The target was a DUF934 domain-containing protein from Oceanospirillales, possibly a single domain of it: MPELIVNREVVADTFSYLTVEDAVPATGDVIVPLAVWQDQADSLLARGGRTGVWLASDQLAEDLDERVHQADVVAIEFPKFVDGRGFSTAYLLRNRLNYQGELRAIGDILLDQLFYLQRVGFNAFLLPDGKPAAKGLELLEPISVRYQASTDTPSPLFRQLESA

The starting design was an 83-residue minibinder: GKENKKKVVKIVKESIKIIKNFKDDEDMYKVSKKTRELELALKAGGDKKAEEKVAKISFAFFLMMVGWISVDEGLKLVLKILN

The site centered on a hydrophobic stretch of the target formed by Val82, Phe87, Tyr91, Leu92 and Val120, continuing to Leu157, Phe158 and Leu161. Charged residues, including Glu62, Arg85 and Arg96, lined its rim. The binder faced it with helices 2, 3 and 4. All structures and binding changes here came from computation, not experiment. Each design was made from and compared with the reference, the best design up to that point.

The first design, Arg36→Tyr + Glu52→Arg + Phe62→Leu, was predicted to bind far more weakly than the start. Binder Arg36 had hydrogen-bonded to the backbone of target Asp58, while Glu52 only grazed the target. Phe62, on helix 3, had packed against the target's Phe87, Ser88, Tyr91 and Val120. Leucine may have underfilled that space, but no reliable pose emerged to separate the mutations.

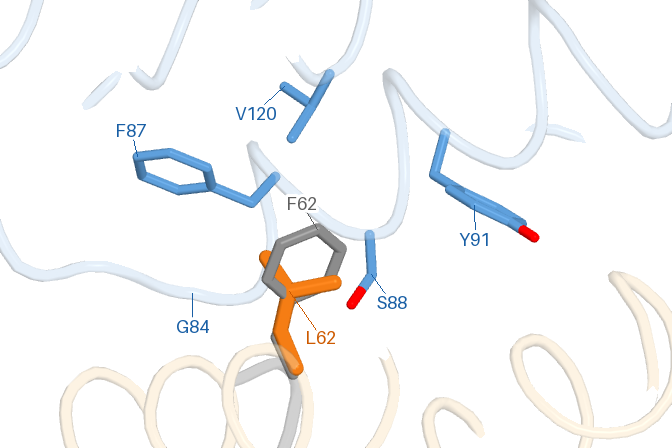
Phe62→Leu overlaid on the earlier pose near target Phe87, Tyr91 and Val120, with the old side chain gray, the new one orange and target residues blue. Here and below, any dashes link polar atoms that lie close in one sampled model; the discussion ignores those that don't recur across predictions.

Phe22→Ile alone ranked far worse. This binder loop residue had only brushed target Tyr91, and the variant could not be placed with confidence. So slight a contact did not explain so large a drop.

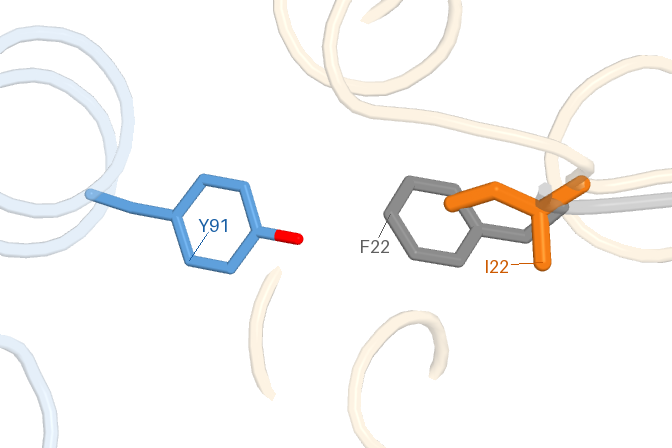
Phe22→Ile overlaid on the earlier pose beside target Tyr91.

Phe59→Leu + Phe62→Trp was expected to enhance affinity and became the reference. On helix 3, Leu59 retained the phenylalanine's contacts with target Val82, Gly84, Phe87 and Leu161, though not Leu157. Trp62 lay against target Phe87, Tyr91 and Val120, and binder Phe22 now packed on Tyr91. The broader indole plausibly covered the aromatic patch better, although the pair had to share the credit.

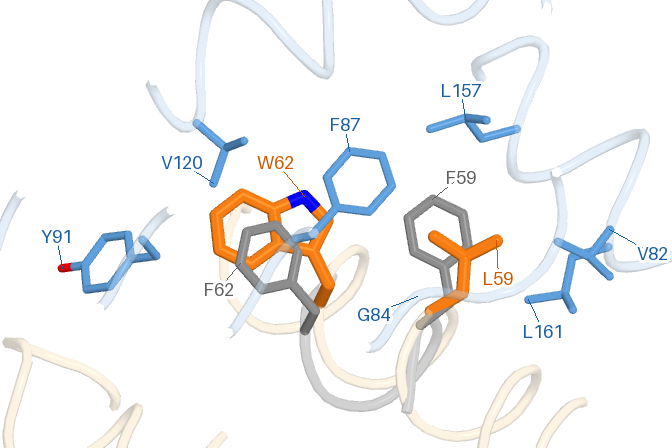
Phe59→Leu and Phe62→Trp with target Val82, Phe87, Tyr91, Val120 and Leu161.

Glu51→Lys + Leu59→Pro + Ala60→Phe was computed to be highly unfavorable, and its pose was uncertain. Binder Glu51 had formed a salt bridge with target Arg85, which lysine could not do, and Ala60 had scarcely reached target Leu161. Proline was an obvious suspect, since it would disrupt helix 3 just where Leu59 met the hydrophobic patch.

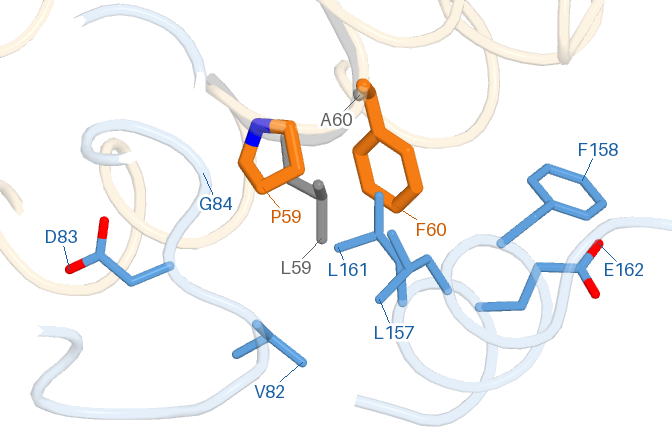
Leu59→Pro and Ala60→Phe overlaid on the earlier pose near target Val82, Gly84, Leu157 and Leu161.

Asp25→Trp + Leu63→Met + Ile81→Ala was predicted to diminish binding sharply. On helix 2, Trp25 still touched target Asn95 and Arg96 but gave up the aspartate's salt bridge to Arg96, and binder Glu26 lost its bridge too. Met63 kept target Phe158 but lost Leu157, while position 81 made no lasting contact either way. Leaving the arginine without acidic partners probably contributed.

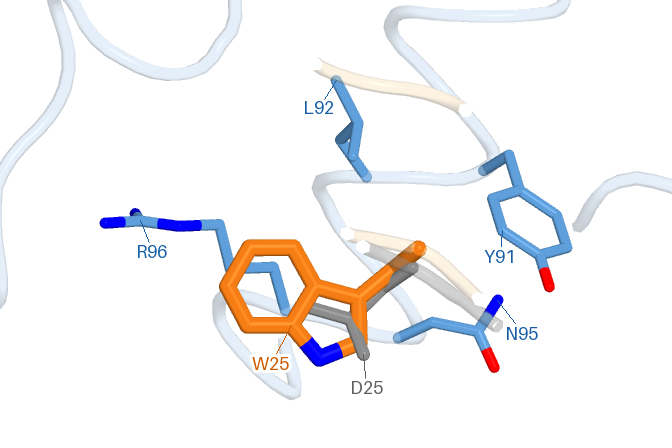
Asp25→Trp beside target Tyr91, Leu92, Asn95 and Arg96.

Phe22→Met + Leu77→Phe + Lys80→Arg ranked much worse. Met22 lost the packing on target Tyr91. On helix 4, Phe77 met the same target residues as the leucine (Phe158, Leu161 and Glu162), and Arg80 stayed marginal. Elsewhere, binder Asp25 came away from target Asn95 and Arg96, so part of the cost may have been indirect.

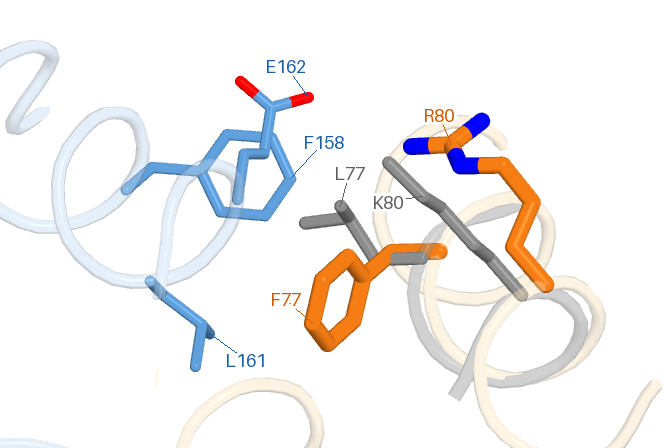
Leu77→Phe and Lys80→Arg with target Phe158, Leu161 and Glu162.

Ala55→Ser + Lys56→Ile was expected to reduce affinity greatly and gave no trustworthy pose. Binder Ala55 had sat against target Asp83, with a backbone-to-backbone hydrogen bond to Gly84, and Lys56 had lain along target Val82 and Leu161. Both replacements favor helices less than the originals, which might have unsettled this close approach.

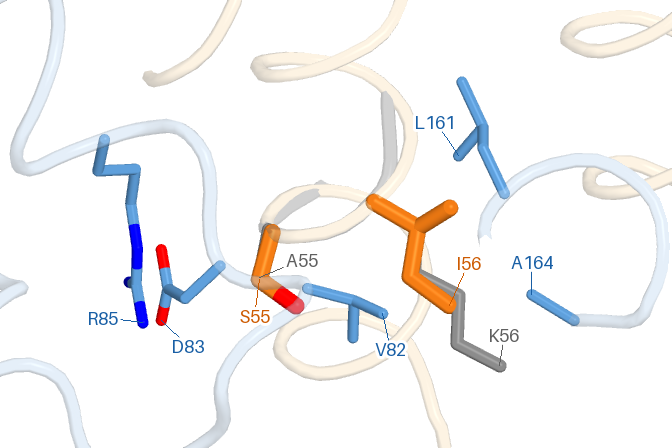
Ala55→Ser and Lys56→Ile near target Val82, Asp83, Arg85 and Leu161.

With Met28→Phe + Trp62→Phe, the binder was predicted to bind much more weakly. Phe28, on helix 2, kept target Tyr91 and Leu92 but lost Ser88, and binder Tyr29 lost a hydrogen bond to target Glu62. Phe62 reached all the tryptophan's partners and Ser88 as well. Its smaller ring may have covered them less fully, but the contacts alone did not account for the drop.

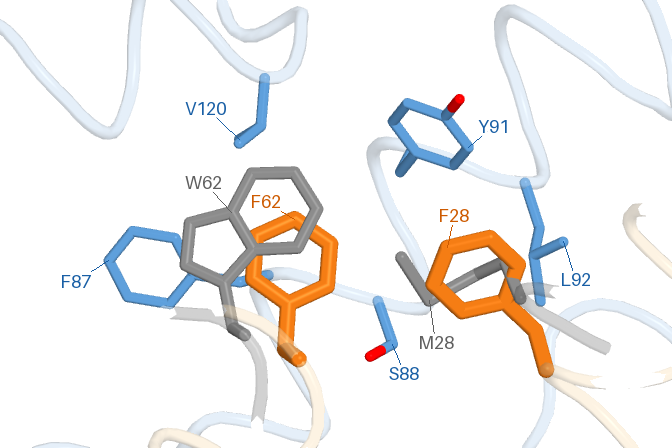
Met28→Phe and Trp62→Phe with target Phe87, Ser88, Tyr91, Leu92 and Val120.

Glu73→Gln left predicted binding essentially unchanged, and the reference stayed. The glutamate on helix 4 had no steady partner, and the glutamine merely grazed target Phe158, so the charge seemed to matter little.

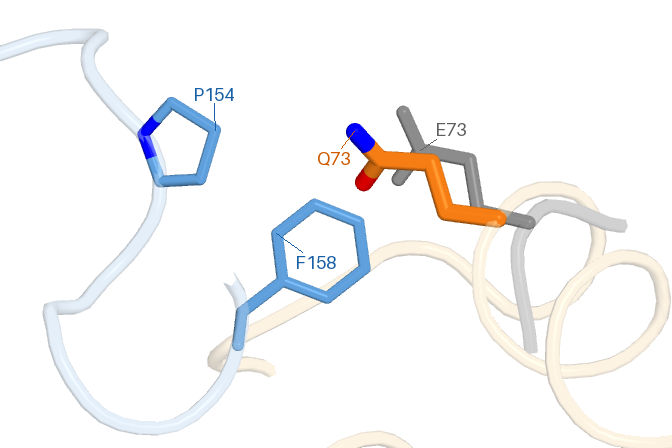
Glu73→Gln near target Pro154 and Phe158.

Phe22→Ile + Met28→Phe + Ser32→Tyr was predicted to boost binding and became the new reference. On helix 2, Ser32 had hardly reached target Leu92, whereas Tyr32 packed on Leu92 and Ser88 and hydrogen-bonded to target Glu62, taking over from binder Tyr29. Phe28 rested on target Tyr91, Ile22 made no steady contact, and binder Asp25 gained a hydrogen bond to Tyr91. Tyrosine suited a spot where hydrophobic surface met an acid, though its effect was not isolated. The other two mutations had each appeared in a much poorer design, so context evidently mattered.

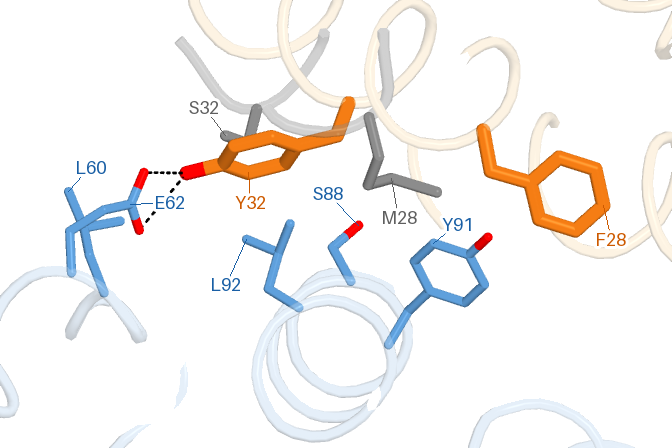
Ser32→Tyr and Met28→Phe with target Glu62, Ser88, Tyr91 and Leu92.

Leu59→Lys + Glu73→Asp + Leu77→Lys ranked far worse, with no dependable pose. Binder Leu59 had nestled among target Val82, Phe87, Leu157 and Leu161, and Leu77 had covered Phe158 and Leu161, while Glu73 was peripheral. Burying charges on this greasy surface was the likely penalty.

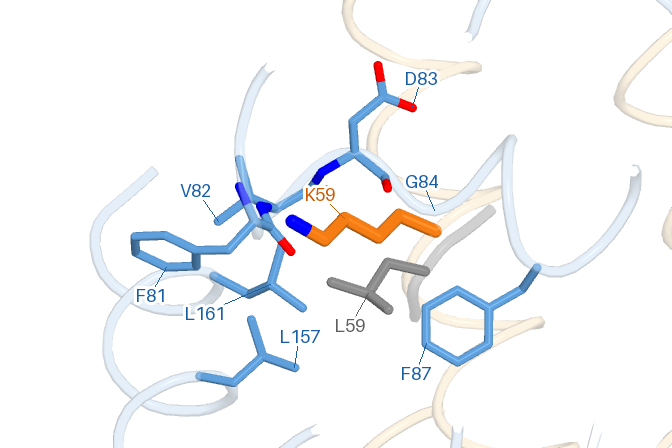
Leu59→Lys overlaid on the earlier pose among target Val82, Phe87, Leu157 and Leu161.

The Val66→Tyr design was predicted to bind more tightly and took over as the reference. The valine, late in helix 3, had touched target Tyr116 and Arg119, with a backbone hydrogen bond to the latter. Tyrosine traded these for packing on target Val120, while binder Trp68 picked up Arg119. The ring may have extended the hydrophobic cover beside Trp62, a gain that this time belonged to a single mutation.

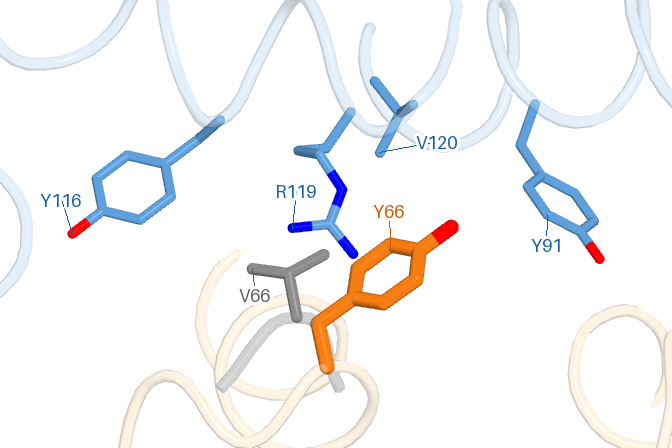
Val66→Tyr with target Tyr91, Tyr116, Arg119 and Val120.

Leu59→Thr was computed to be unfavorable. Thr59 and binder Ser58 each gained a hydrogen bond to the backbone of target Gly84, but the threonine kept only Leu161 of the leucine's packing partners, losing Val82, Phe87 and Leu157. The new polar contacts apparently did not repay the lost hydrophobic ones.

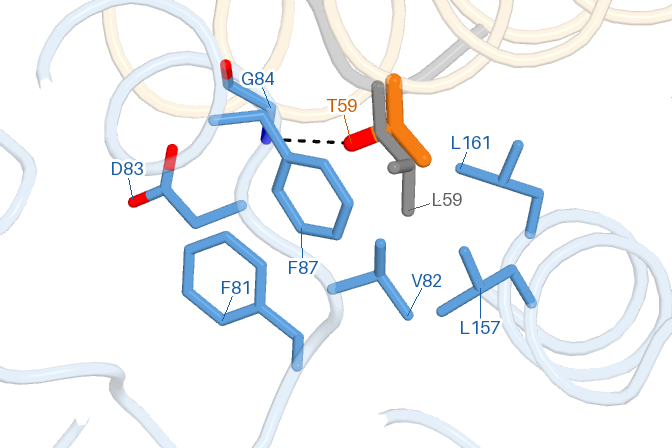
Leu59→Thr with target Val82, Gly84, Phe87, Leu157 and Leu161.

Lys56→Phe + Trp62→Met was expected to reduce affinity. Phe56 held target Val82 but lost Leu161. Met62 stayed on target Phe87, Ser88 and Val120, but lacked the tryptophan's packing on Tyr91 and the hydrogen bond it had by then formed with Ser88. A new salt bridge from binder Glu52 to target Lys80 seemed not to compensate.

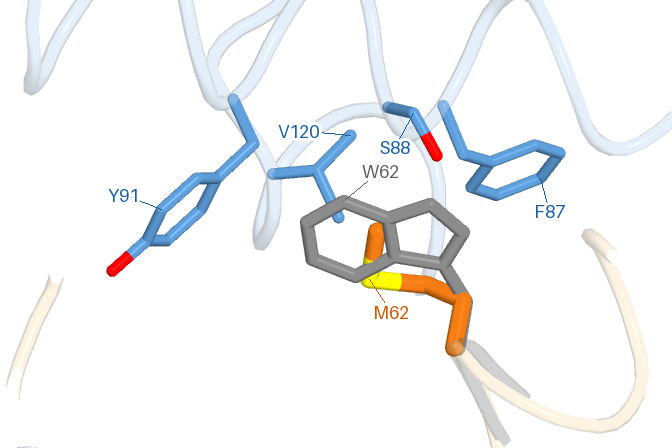
Trp62→Met with target Phe87, Ser88, Tyr91 and Val120, the old binder overlaid on the new pose.

Asp25→Ser + Leu59→Phe + Ile69→Ser ranked worse. Ser25 still touched target Tyr91 but lost both the hydrogen bond to it and the salt bridge to Arg96. Phe59 kept most of the leucine's partners, missing Leu157, and Ser69, in the loop after helix 3, barely reached target Phe158, where isoleucine had packed. Any of these losses could have mattered.

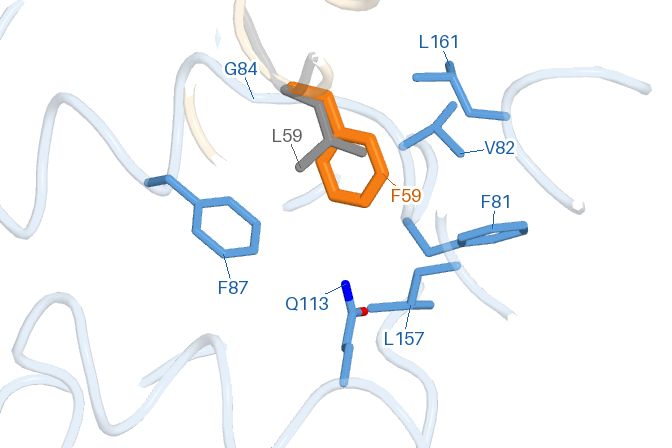
Leu59→Phe among target Val82, Gly84, Phe87, Leu157 and Leu161.

Trp62→Met on its own was predicted to diminish binding. Again the methionine missed target Tyr91 and the hydrogen bond to Ser88, and binder Tyr32 lost its hold on target Glu62 and Ser88. Binder Tyr66 moved onto Tyr91, but a flexible chain seemed a poor substitute for the broad ring and its NH donor. This loss could also have explained the result with Lys56→Phe + Trp62→Met.

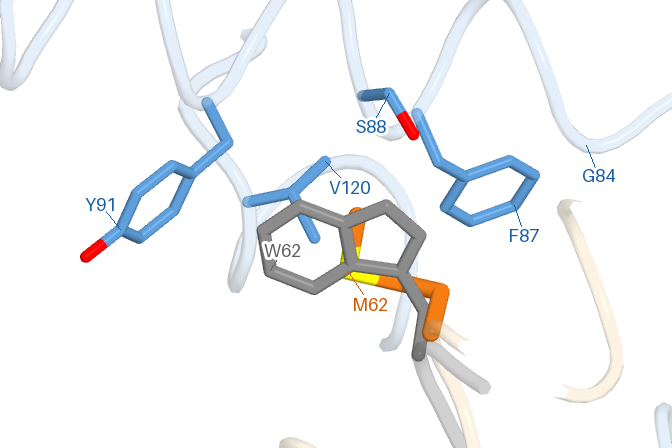
Trp62→Met with target Gly84, Phe87, Ser88, Tyr91 and Val120.

The best design overall was the reference established by Val66→Tyr. It carried Phe22→Ile + Met28→Phe + Ser32→Tyr + Phe59→Leu + Phe62→Trp + Val66→Tyr, ranked far better than the start and had a confidently modelled interface.

Its sequence was: GKENKKKVVKIVKESIKIIKNIKDDEDFYKVYKKTRELELALKAGGDKKAEEKVAKISLAFWLMMYGWISVDEGLKLVLKILN

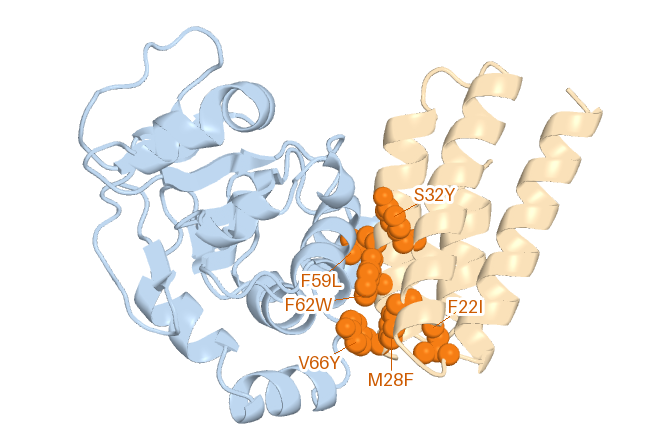
The final complex, with the target pale blue, the binder pale orange and the side chains that differ from the start as orange spheres.

The predictions favored a binder that laid helix 3 across the target's hydrophobic center. That meant leucine at binder position 59 against target Val82, Phe87, Leu157 and Leu161, tryptophan at 62 against Phe87, Tyr91 and Val120 with a hydrogen bond to Ser88, and tyrosine at 66 on Val120. Single mutations supported each choice. With less direct evidence, they favored keeping binder Ala55 close to the target's Gly84 loop, Lys56 along target Val82 and Leu161, and hydrophobic Ile69 and Leu77 over target Phe158. On helix 2, the preferred arrangement had Tyr32 reaching target Glu62 and acids at 25 and 26 facing target Arg96.

The predictions argued against polar residues, charges or proline in the hydrophobic center, against smaller side chains at binder position 62, and against leaving target Arg96 unpaired. Added hydrogen bonds were not expected to make up for lost hydrophobic packing.